Researcher: The target is a putative acetyltransferase (GNAT) family protein from Nitrososphaerota: MKVCYDFLNSSYDISKLDFTEEDGTDPLLVDEFAKSKARSYHQNKLSTVRVVKYKDIVVGYFAVSMFSISVEQLATDEKVSVATPLRYPSMLLGQLGVDKKYRGNGIAKEICKFCLGLAQDVGEKVACRYIVLQTNEKRTKLYEDYDFVRSPKKPDNGKIWMYTKLS

The starting minibinder is: GLTFSEAIDEIDRRVRRVRRAIADDDDDDDDDPAVRRARRALKERTAREIRRLAAEYLAELEEGPEQFRLLVRGLLFLLLR

Predicted complex (target, then binder):
């Protein structure tokens, strides 16, 4: 499914979309973020929010930011032995939501491909060793197709860090 | 000429084909230096073809050149990994 992206702005309203799970829950707080935080986070540079459009209809959003992932989340072979930093520079994919009506059309996969390219592009100008995200058990398989690896650290309240090295 | 969607689908197909071929030839052969060299050569040849195609497609695109560039970059990352 072909999608386009645009920065969140006053002409878009993602709060009217539904990002809850089929059972109505919001375990990753994607729906809550869309309804209460996305606009202010974008305006205050806490996250860069983009809407996802299909045929001029807003069907989703995602948010990225600068981040530093704790070394505790990384496998032992990811650690830089010479310097042993405690936090590694990364890009956080903090939010990824597809409206419930449009799920099952490969939109989340298109967003992942875009974010991998974006992180590579950012990494040319500011050190960015990883792209990272936090998800749950249900969605880990989505990200494993894009070479995200689950953190060896035990899940925290059902949330799992996943990462991939950008080199 | 190809549309934006057709151009991305062609590049995506080339990446998926190589990744599938490497996965199907998998197992204990992953440690063989000759196998590793052959896989790297296939990936690098494929990446060169994709960069050439992407440049041709980008020259023909009227809309979305930044989005196209970023998508191709993501696909090349997945290929060369």
């Amino acid at each position: 499914m072909k999608v386009c992206y645009d920065f969140l702005n006053s002409s878009y309203d993602i709060s009217k979309l539904d990002f809850t799970e089929e059972d109505g829950t919001d375990p990753l707080l994607v729906d809550e973020f869309a309804k209460s935080k996305a606009r202010s986070y974008h305006q205050n540079k806490l996250s860069t929010v983009r809407v996802v459009k299909y045929k001029d209809i807003v069907v989703g959003y995602f948010a990225v930011s600068m981040f530093s992932i704790s070394v505790e989340q990384l496998a032992t072979d990811e650690k830089v032995s010479v310097a042993t930093p405690l936090r590694y520079p990364s890009m956080l994919l903090g939010q990824l939501g597809v409206d419930k009506k449009y799920r099952g059309n490969g939109i989340a996969k298109e967003i992942c491909k875009f974010c991998l390219g974006l992180a590579q592009d950012v990494g040319e100008k500011v050190a960015c060793r990883y792209i990272v995200l936090q998800t749950n058990e249900k969605r880990t398989k989505l990200y494993e197709d894009y070479d995200f690896v689950r953190s060896p650290k035990k899940p925290d309240n059902g949330k799992i860090w996943m990462y991939t090295k950008l080199s | 000429g190809l549309t934006f969607s057709e151009a991305i689908d062609e590049i995506d197909r080339r990446v998926r084909r190589v990744r599938r071929a490497i996965a199907d030839d998998d197992d204990d052969d992953d440690d063989d230096p000759a196998v590793r060299r052959a896989r790297r050569a296939l990936k690098e040849r494929t990446a060169r073809e994709i960069r050439r195609l992407a440049a041709e497609y980008l020259a023909e695109l009227e809309e979305g050149p930044e989005q196209f560039r970023l998508l191709v970059r993501g696909l090349l990352f997945l290929l060369l990994r």

Modeller: Every structure and every effect of a mutation here is inferred from computer predictions, not measured.

Researcher: Is mutating the binder with L70V and G74W harmful or helpful?

Modeller: Harmful, the predictions suggest. In the binder's third helix, Leu70 rests against the target's Phe114, Leu118 and Asp121, while Gly74 grazes its Lys113, Leu116 and Gly117. The variant has no reliable placement. Valine may reach too little, or tryptophan may crowd the target's helix. The starting design remains the parent.

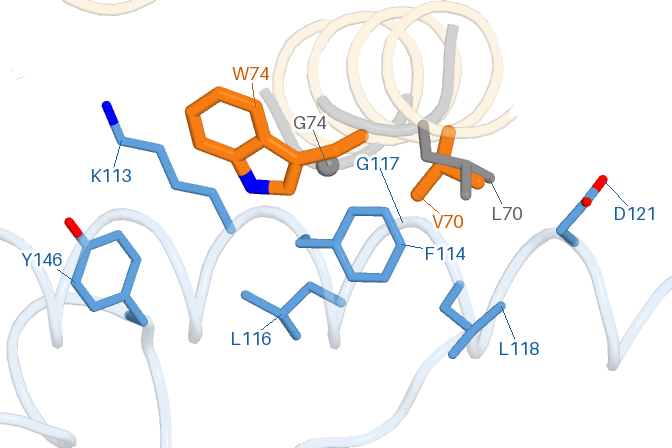
L70V and G74W near the target's Phe114, Gly117 and Leu118, with old side chains gray, new ones orange and target residues blue. The close-ups each come from a single predicted structure, whose polar contacts are dashed; the text goes by what most predictions agree on, which may be fewer bonds.

Researcher: After F77R and L78T, does the binder attach better?

Modeller: No, it is predicted to attach far less well, so both are dropped. Further along that helix, Phe77 covers the target's Leu116, Gln120 and Leu166, and Leu78 meets its Leu116 and Tyr146. No convincing complex emerges, probably because charged and polar replacements suit this greasy patch poorly.

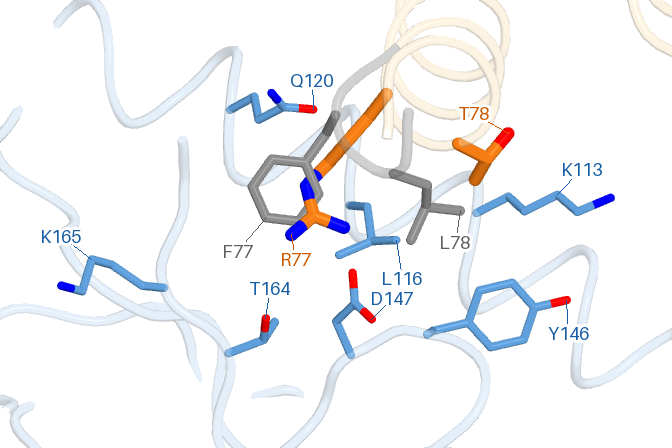
F77R and L78T near the target's Leu116, Gln120 and Tyr146.

Researcher: Do R69A and R73M hurt binding?

Modeller: Yes, they hurt predicted binding, and the parent stays. Both binder arginines form salt bridges with the target's Asp121, and Arg73 also pairs with its Glu124. The variant's position is uncertain, but neutral side chains cannot supply the same attraction to these acids.

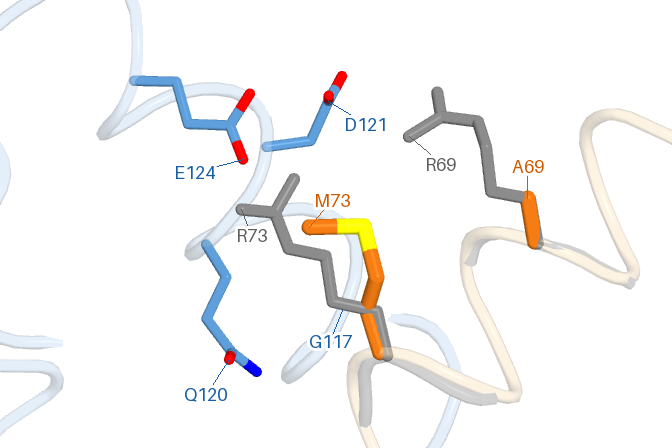
R69A and R73M near the target's Asp121 and Glu124.

Researcher: Are D12T and R16F harmful or helpful?

Modeller: Helpful, according to the predictions, and both enter the parent. In the binder's first helix, Asp12 forms a salt bridge with the target's Lys113; threonine instead hydrogen-bonds to that lysine and nestles against it. Arg16 has no lasting contact, whereas phenylalanine leans on the target's Tyr146. The added nonpolar contact plausibly helps, though either mutation could be responsible.

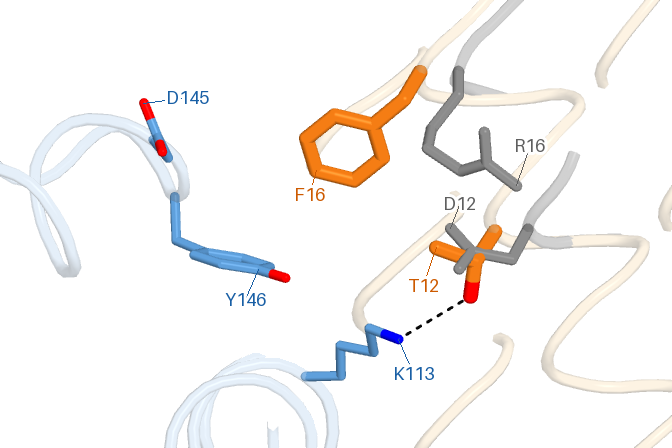
D12T and R16F near the target's Lys113 and Tyr146.

Researcher: Does the binder attach better with L70H and R81N?

Modeller: No, modelled attachment is much weaker, and neither is kept. His70 touches the same target residues as leucine, but puts a polar ring against Phe114 and Leu118. At the binder's tail, Arg81 has a salt bridge to the target's Asp147 and a hydrogen bond to its Thr164; asparagine only hydrogen-bonds to Asp147. Either change could outweigh a new backbone hydrogen bond between binder Arg73 and target Gln120.

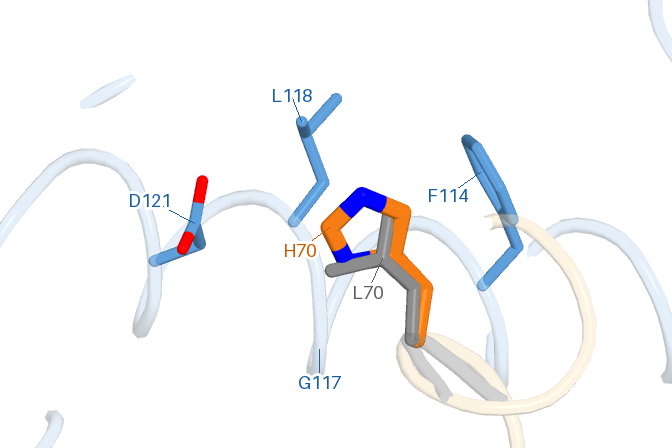
L70H near the target's Phe114, Leu118 and Asp121.

Researcher: Do E60D and R69E hurt binding?

Modeller: No, predicted binding is essentially unchanged, so the parent stands. Position 60, in the binder's second helix, makes no stable contact either way. Glu69 gives up arginine's salt bridge to the target's Asp121. That bridge seems dispensable, which points toward R73M as the costlier mutation in round three.

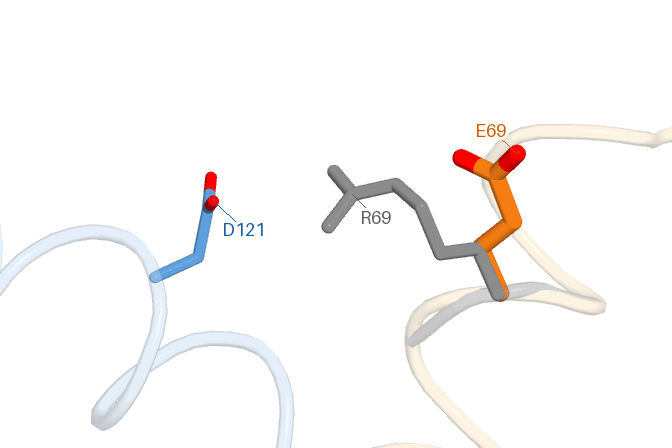
R69E near the target's Asp121.

Researcher: Are E6S and R81Y harmful or helpful?

Modeller: Very harmful, as modelled, and both are discarded. Neither residue at binder position 6 engages the target. Tyr81 lies against the target's Ser167, abandoning arginine's bonds to its Asp147 and Thr164. Losing that polar anchor is the likelier cause.

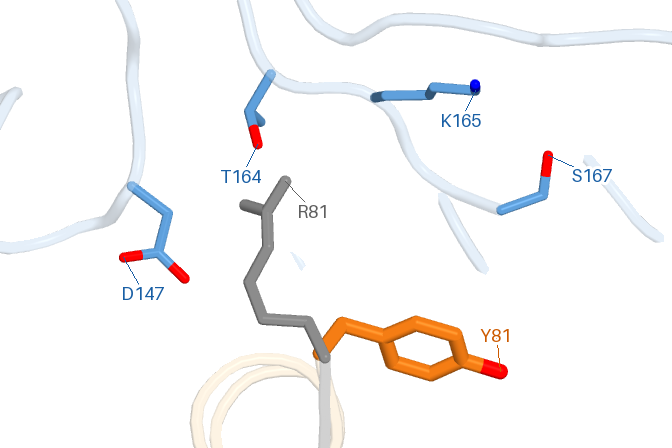
R81Y near the target's Asp147, Thr164 and Ser167.

Researcher: Is attachment better after R19Q and L78M?

Modeller: No, it is expected to be far poorer, and the parent is retained. Binder Arg19 pairs with the target's Asp147 and hydrogen-bonds to the backbone of its Asp145. Leu78 fits against the target's Leu116, Tyr146 and Asp147. The variant finds no dependable pose. Glutamine lacks the charge and methionine changes the shape, and I cannot separate their effects.

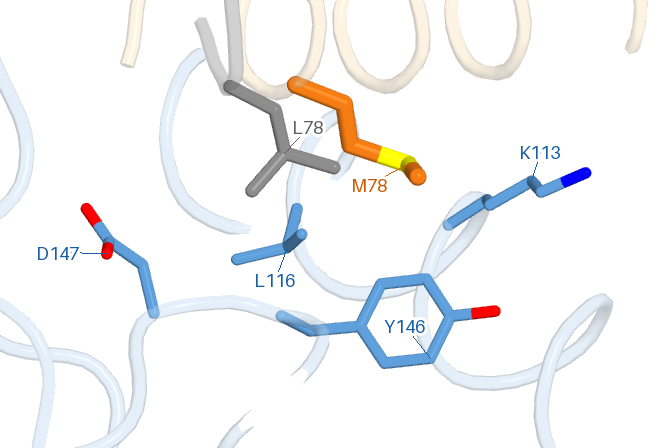
L78M near the target's Leu116, Tyr146 and Asp147.

Researcher: Do E6Y and R73Q hurt binding?

Modeller: Yes, computed binding suffers, so neither goes forward. Tyr6, like the glutamate, has no consistent target partner. Gln73 still lies along the target's Gly117 and Gln120, and hydrogen-bonds to the Gly117 backbone, but arginine's salt bridges to Asp121 and Glu124 are gone. As with methionine, the missing positive charge probably matters.

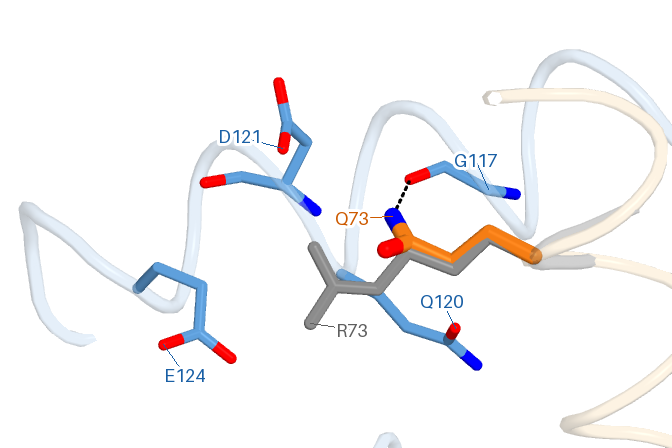
R73Q near the target's Gly117, Gln120, Asp121 and Glu124.

Researcher: Are S5A and L75A harmful or helpful?

Modeller: Strongly harmful in the predictions, leaving the parent as it is. Binder Ser5 touches the target's Lys2, and Leu75 lies against its Lys113. The variant cannot be placed with confidence. Alanine removes a hydroxyl at one site and most of a hydrophobic side chain at the other, and either loss might count.

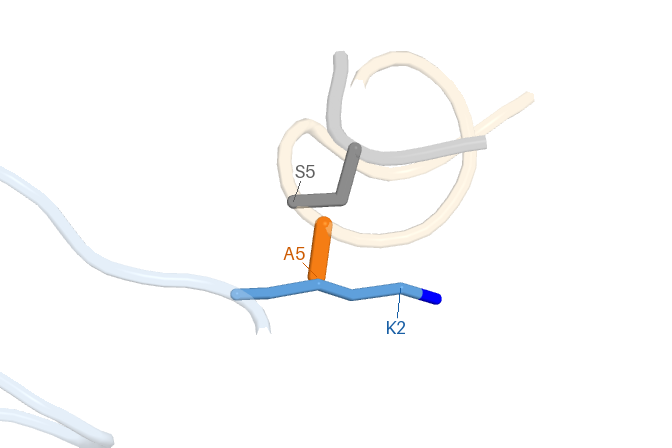
S5A near the target's Lys2, with the variant laid onto the parent's pose.

Researcher: Does the binder attach better with D9Y and R19L?

Modeller: No, predicted attachment falls sharply, and both are set aside. Binder Asp9 sits near the target's like-charged Glu110, so tyrosine might relieve repulsion, though it adds bulk. Leu19 cannot reproduce arginine's bonds to the target's Asp145 and Asp147. No trustworthy pose results. Arg19 looks important, although neither of its replacements comes alone.

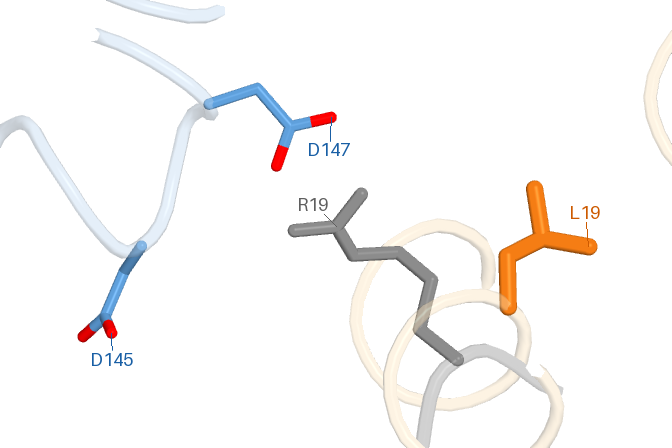
R19L near the target's Asp145 and Asp147, with the variant laid onto the parent's pose.

Researcher: Do F77I and L78I hurt binding?

Modeller: Yes, they badly hurt modelled binding and are not kept. The original pair covers the patch around the target's Leu116, Tyr146 and Leu166, while the variant has no settled placement. Isoleucine is hydrophobic too, so greasiness alone seems insufficient. Branching near the backbone may spoil the fit or the binder's helix.

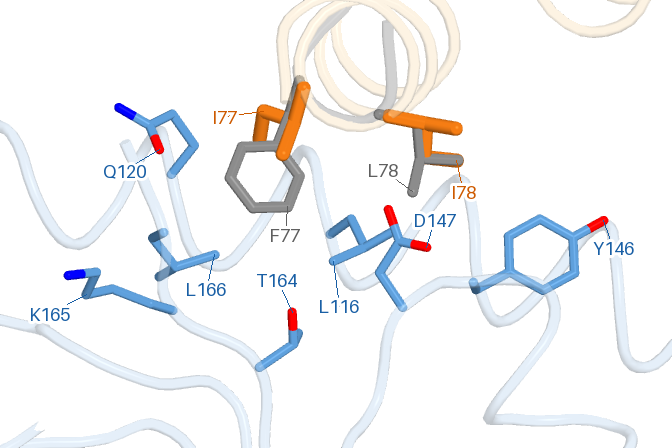
F77I and L78I near the target's Leu116, Tyr146 and Leu166.

Researcher: Are L61N and L71I harmful or helpful?

Modeller: Helpful, by prediction, and this variant becomes the parent. Position 61, in a binder loop, has no regular target contact before or after. Ile71 sits against the target's Lys113 and Phe114, just as leucine does. The contacts don't explain the gain or show which mutation brings it.

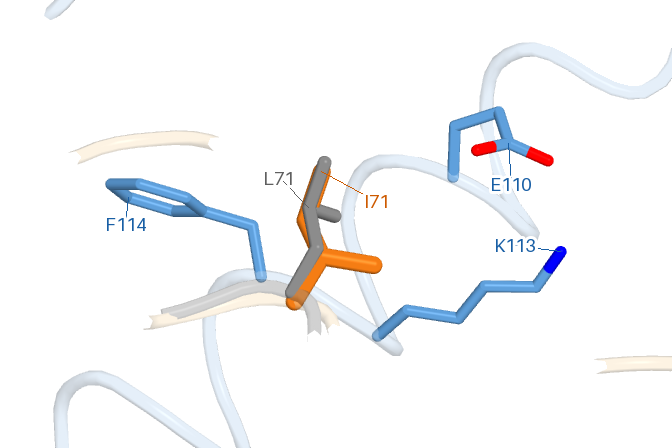
L71I near the target's Lys113 and Phe114.

Researcher: After A34G and R81Q, does the binder attach better?

Modeller: No, it is predicted to attach about as before, so the parent is unchanged. Binder position 34 has no persistent target contact in either form. Gln81 loses the salt bridge but hydrogen-bonds to both Asp147 and Thr164 on the target. Asparagine and tyrosine do not link those residues, suggesting that polar reach matters more here than charge.

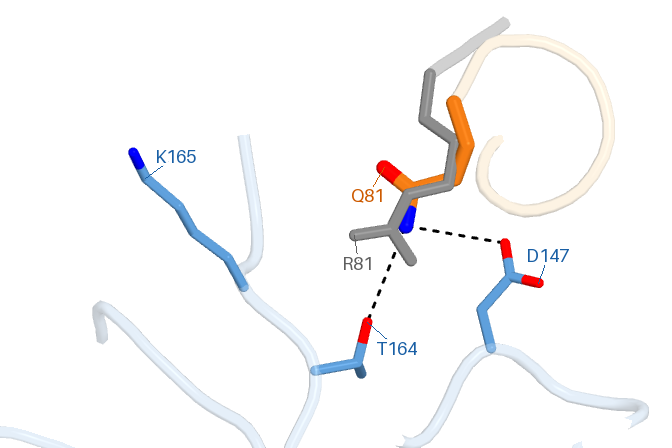
R81Q near the target's Asp147 and Thr164.

Researcher: Do S5T and G64N hurt binding?

Modeller: No, they help predicted binding, and both join the parent. Binder Ser5 hydrogen-bonds to the backbone of the target's Lys2, whereas threonine only brushes Met1 and Lys2. In the loop before the third helix, Gly64 has no firm contact, but asparagine hydrogen-bonds to that same Lys2. Elsewhere, binder Arg69 regains its bridge to the target's Asp121, while Arg73 lies less closely against Glu124. The asparagine's bond may contribute, but neither mutation is isolated.

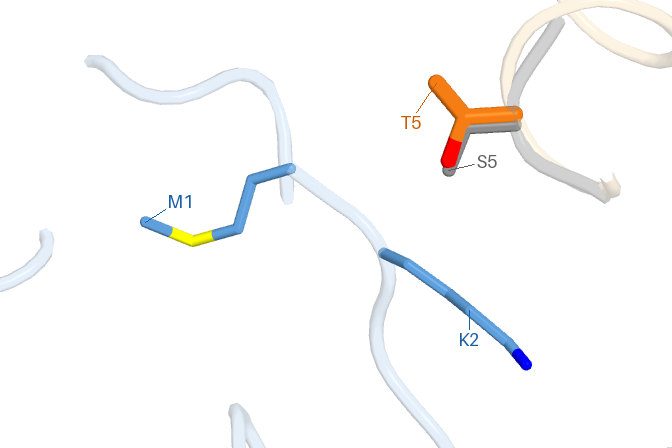
S5T near the target's Met1 and Lys2.

Researcher: Are L70S and L75W harmful or helpful?

Modeller: Severely harmful, the modelling indicates, and the parent carries on without them. No reliable pose is found. Small, polar serine would probably leave the target's Phe114 and Leu118 poorly covered, and tryptophan may be too bulky where binder Leu75 meets the target's Lys113.

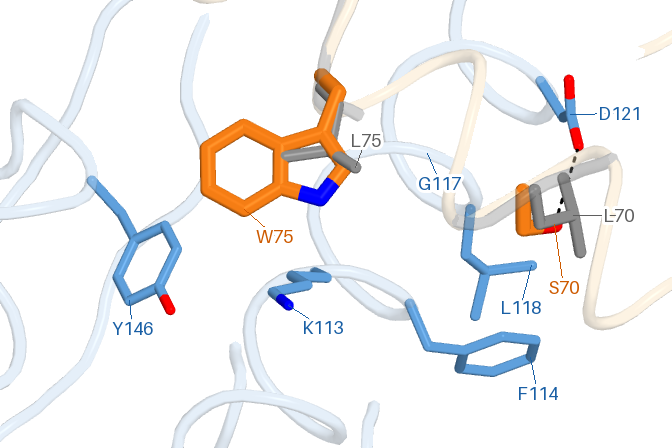
L70S and L75W near the target's Lys113, Phe114 and Leu118.

Researcher: Is attachment better with E63F and I71F?

Modeller: No, computed attachment is far worse, so both are left out. The binder's loop residue Glu63 skims the target's Lys2, and phenylalanine loses that contact. Phe71 keeps the target's Lys113 but loses its Phe114. Binder Phe4 and Asn64 also let go of Lys2, and Phe16 leaves the target's Tyr146. Perhaps an oversized ring at 71 shifts the binder.

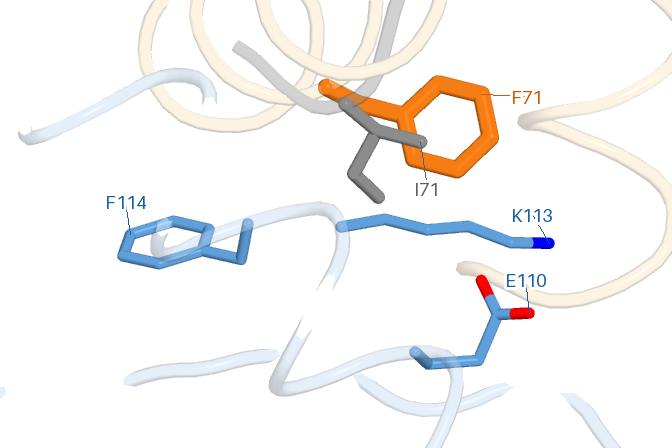
I71F near the target's Lys113 and Phe114.

Researcher: Do G74Q and L78A hurt binding?

Modeller: Yes, predicted binding drops greatly, and neither is adopted. The variant has no credible placement. Binder Gly74 lies beside the target's Lys113, Leu116 and Gly117, where glutamine may find no room. Alanine would also remove most of Leu78's contact with the target's Leu116 and Tyr146.

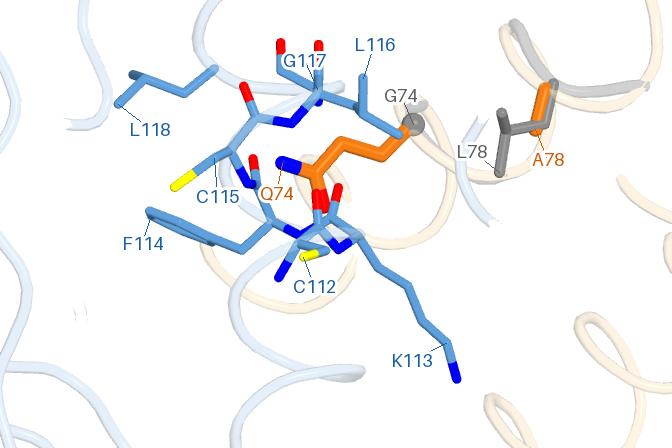
G74Q and L78A near the target's Lys113, Leu116 and Gly117, with the variant laid onto the parent's pose.

Researcher: Which design comes out best overall?

Modeller: The parent from round fifteen, carrying S5T, D12T, R16F, L61N, G64N and L71I. Its interface is confidently modelled, and it is predicted to bind far better than the start.

Its sequence is: GLTFTEAIDEITRRVFRVRRAIADDDDDDDDDPAVRRARRALKERTAREIRRLAAEYLAENEENPEQFRLIVRGLLFLLLR

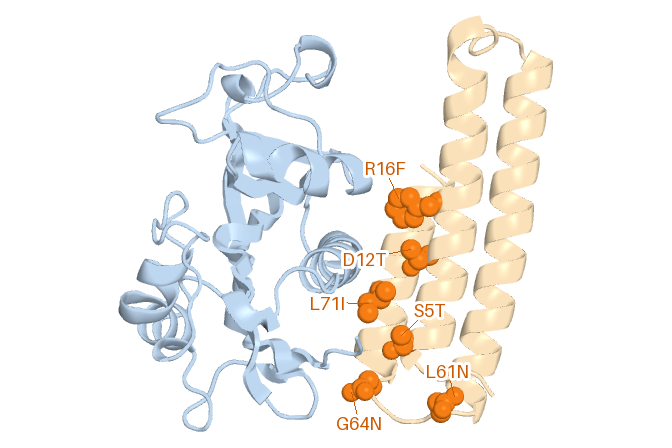
The whole final complex, with the target pale blue, the binder pale orange and side chains that differ from the start as orange spheres.

Researcher: What does this target want from a binder?

Modeller: The predictions favor a closely fitted hydrophobic helix face against the target's Lys113, Phe114, Leu116, Leu118 and Tyr146. On the binder, that means leucine at 70, 75 and 78, isoleucine or leucine at 71, phenylalanine at 77 and tiny glycine at 74.

Around that core, they favor Arg73 facing the target's Asp121 and Glu124, Arg19 facing its Asp147, and a long polar residue at 81, arginine or glutamine, linking its Asp147 and Thr164. The binder's Thr12, Phe16 and Asn64 engage the target's Lys113, Tyr146 and Lys2 respectively, while charge at binder position 69 appears optional.

The predictions argue against bulk at binder positions 71 and 74, shrunken, polar or reshaped replacements for the core leucines at 70, 75 and 78 and for Phe77, and neutral residues at 19 and 73. Because the mutations come in pairs, each preference remains an inference.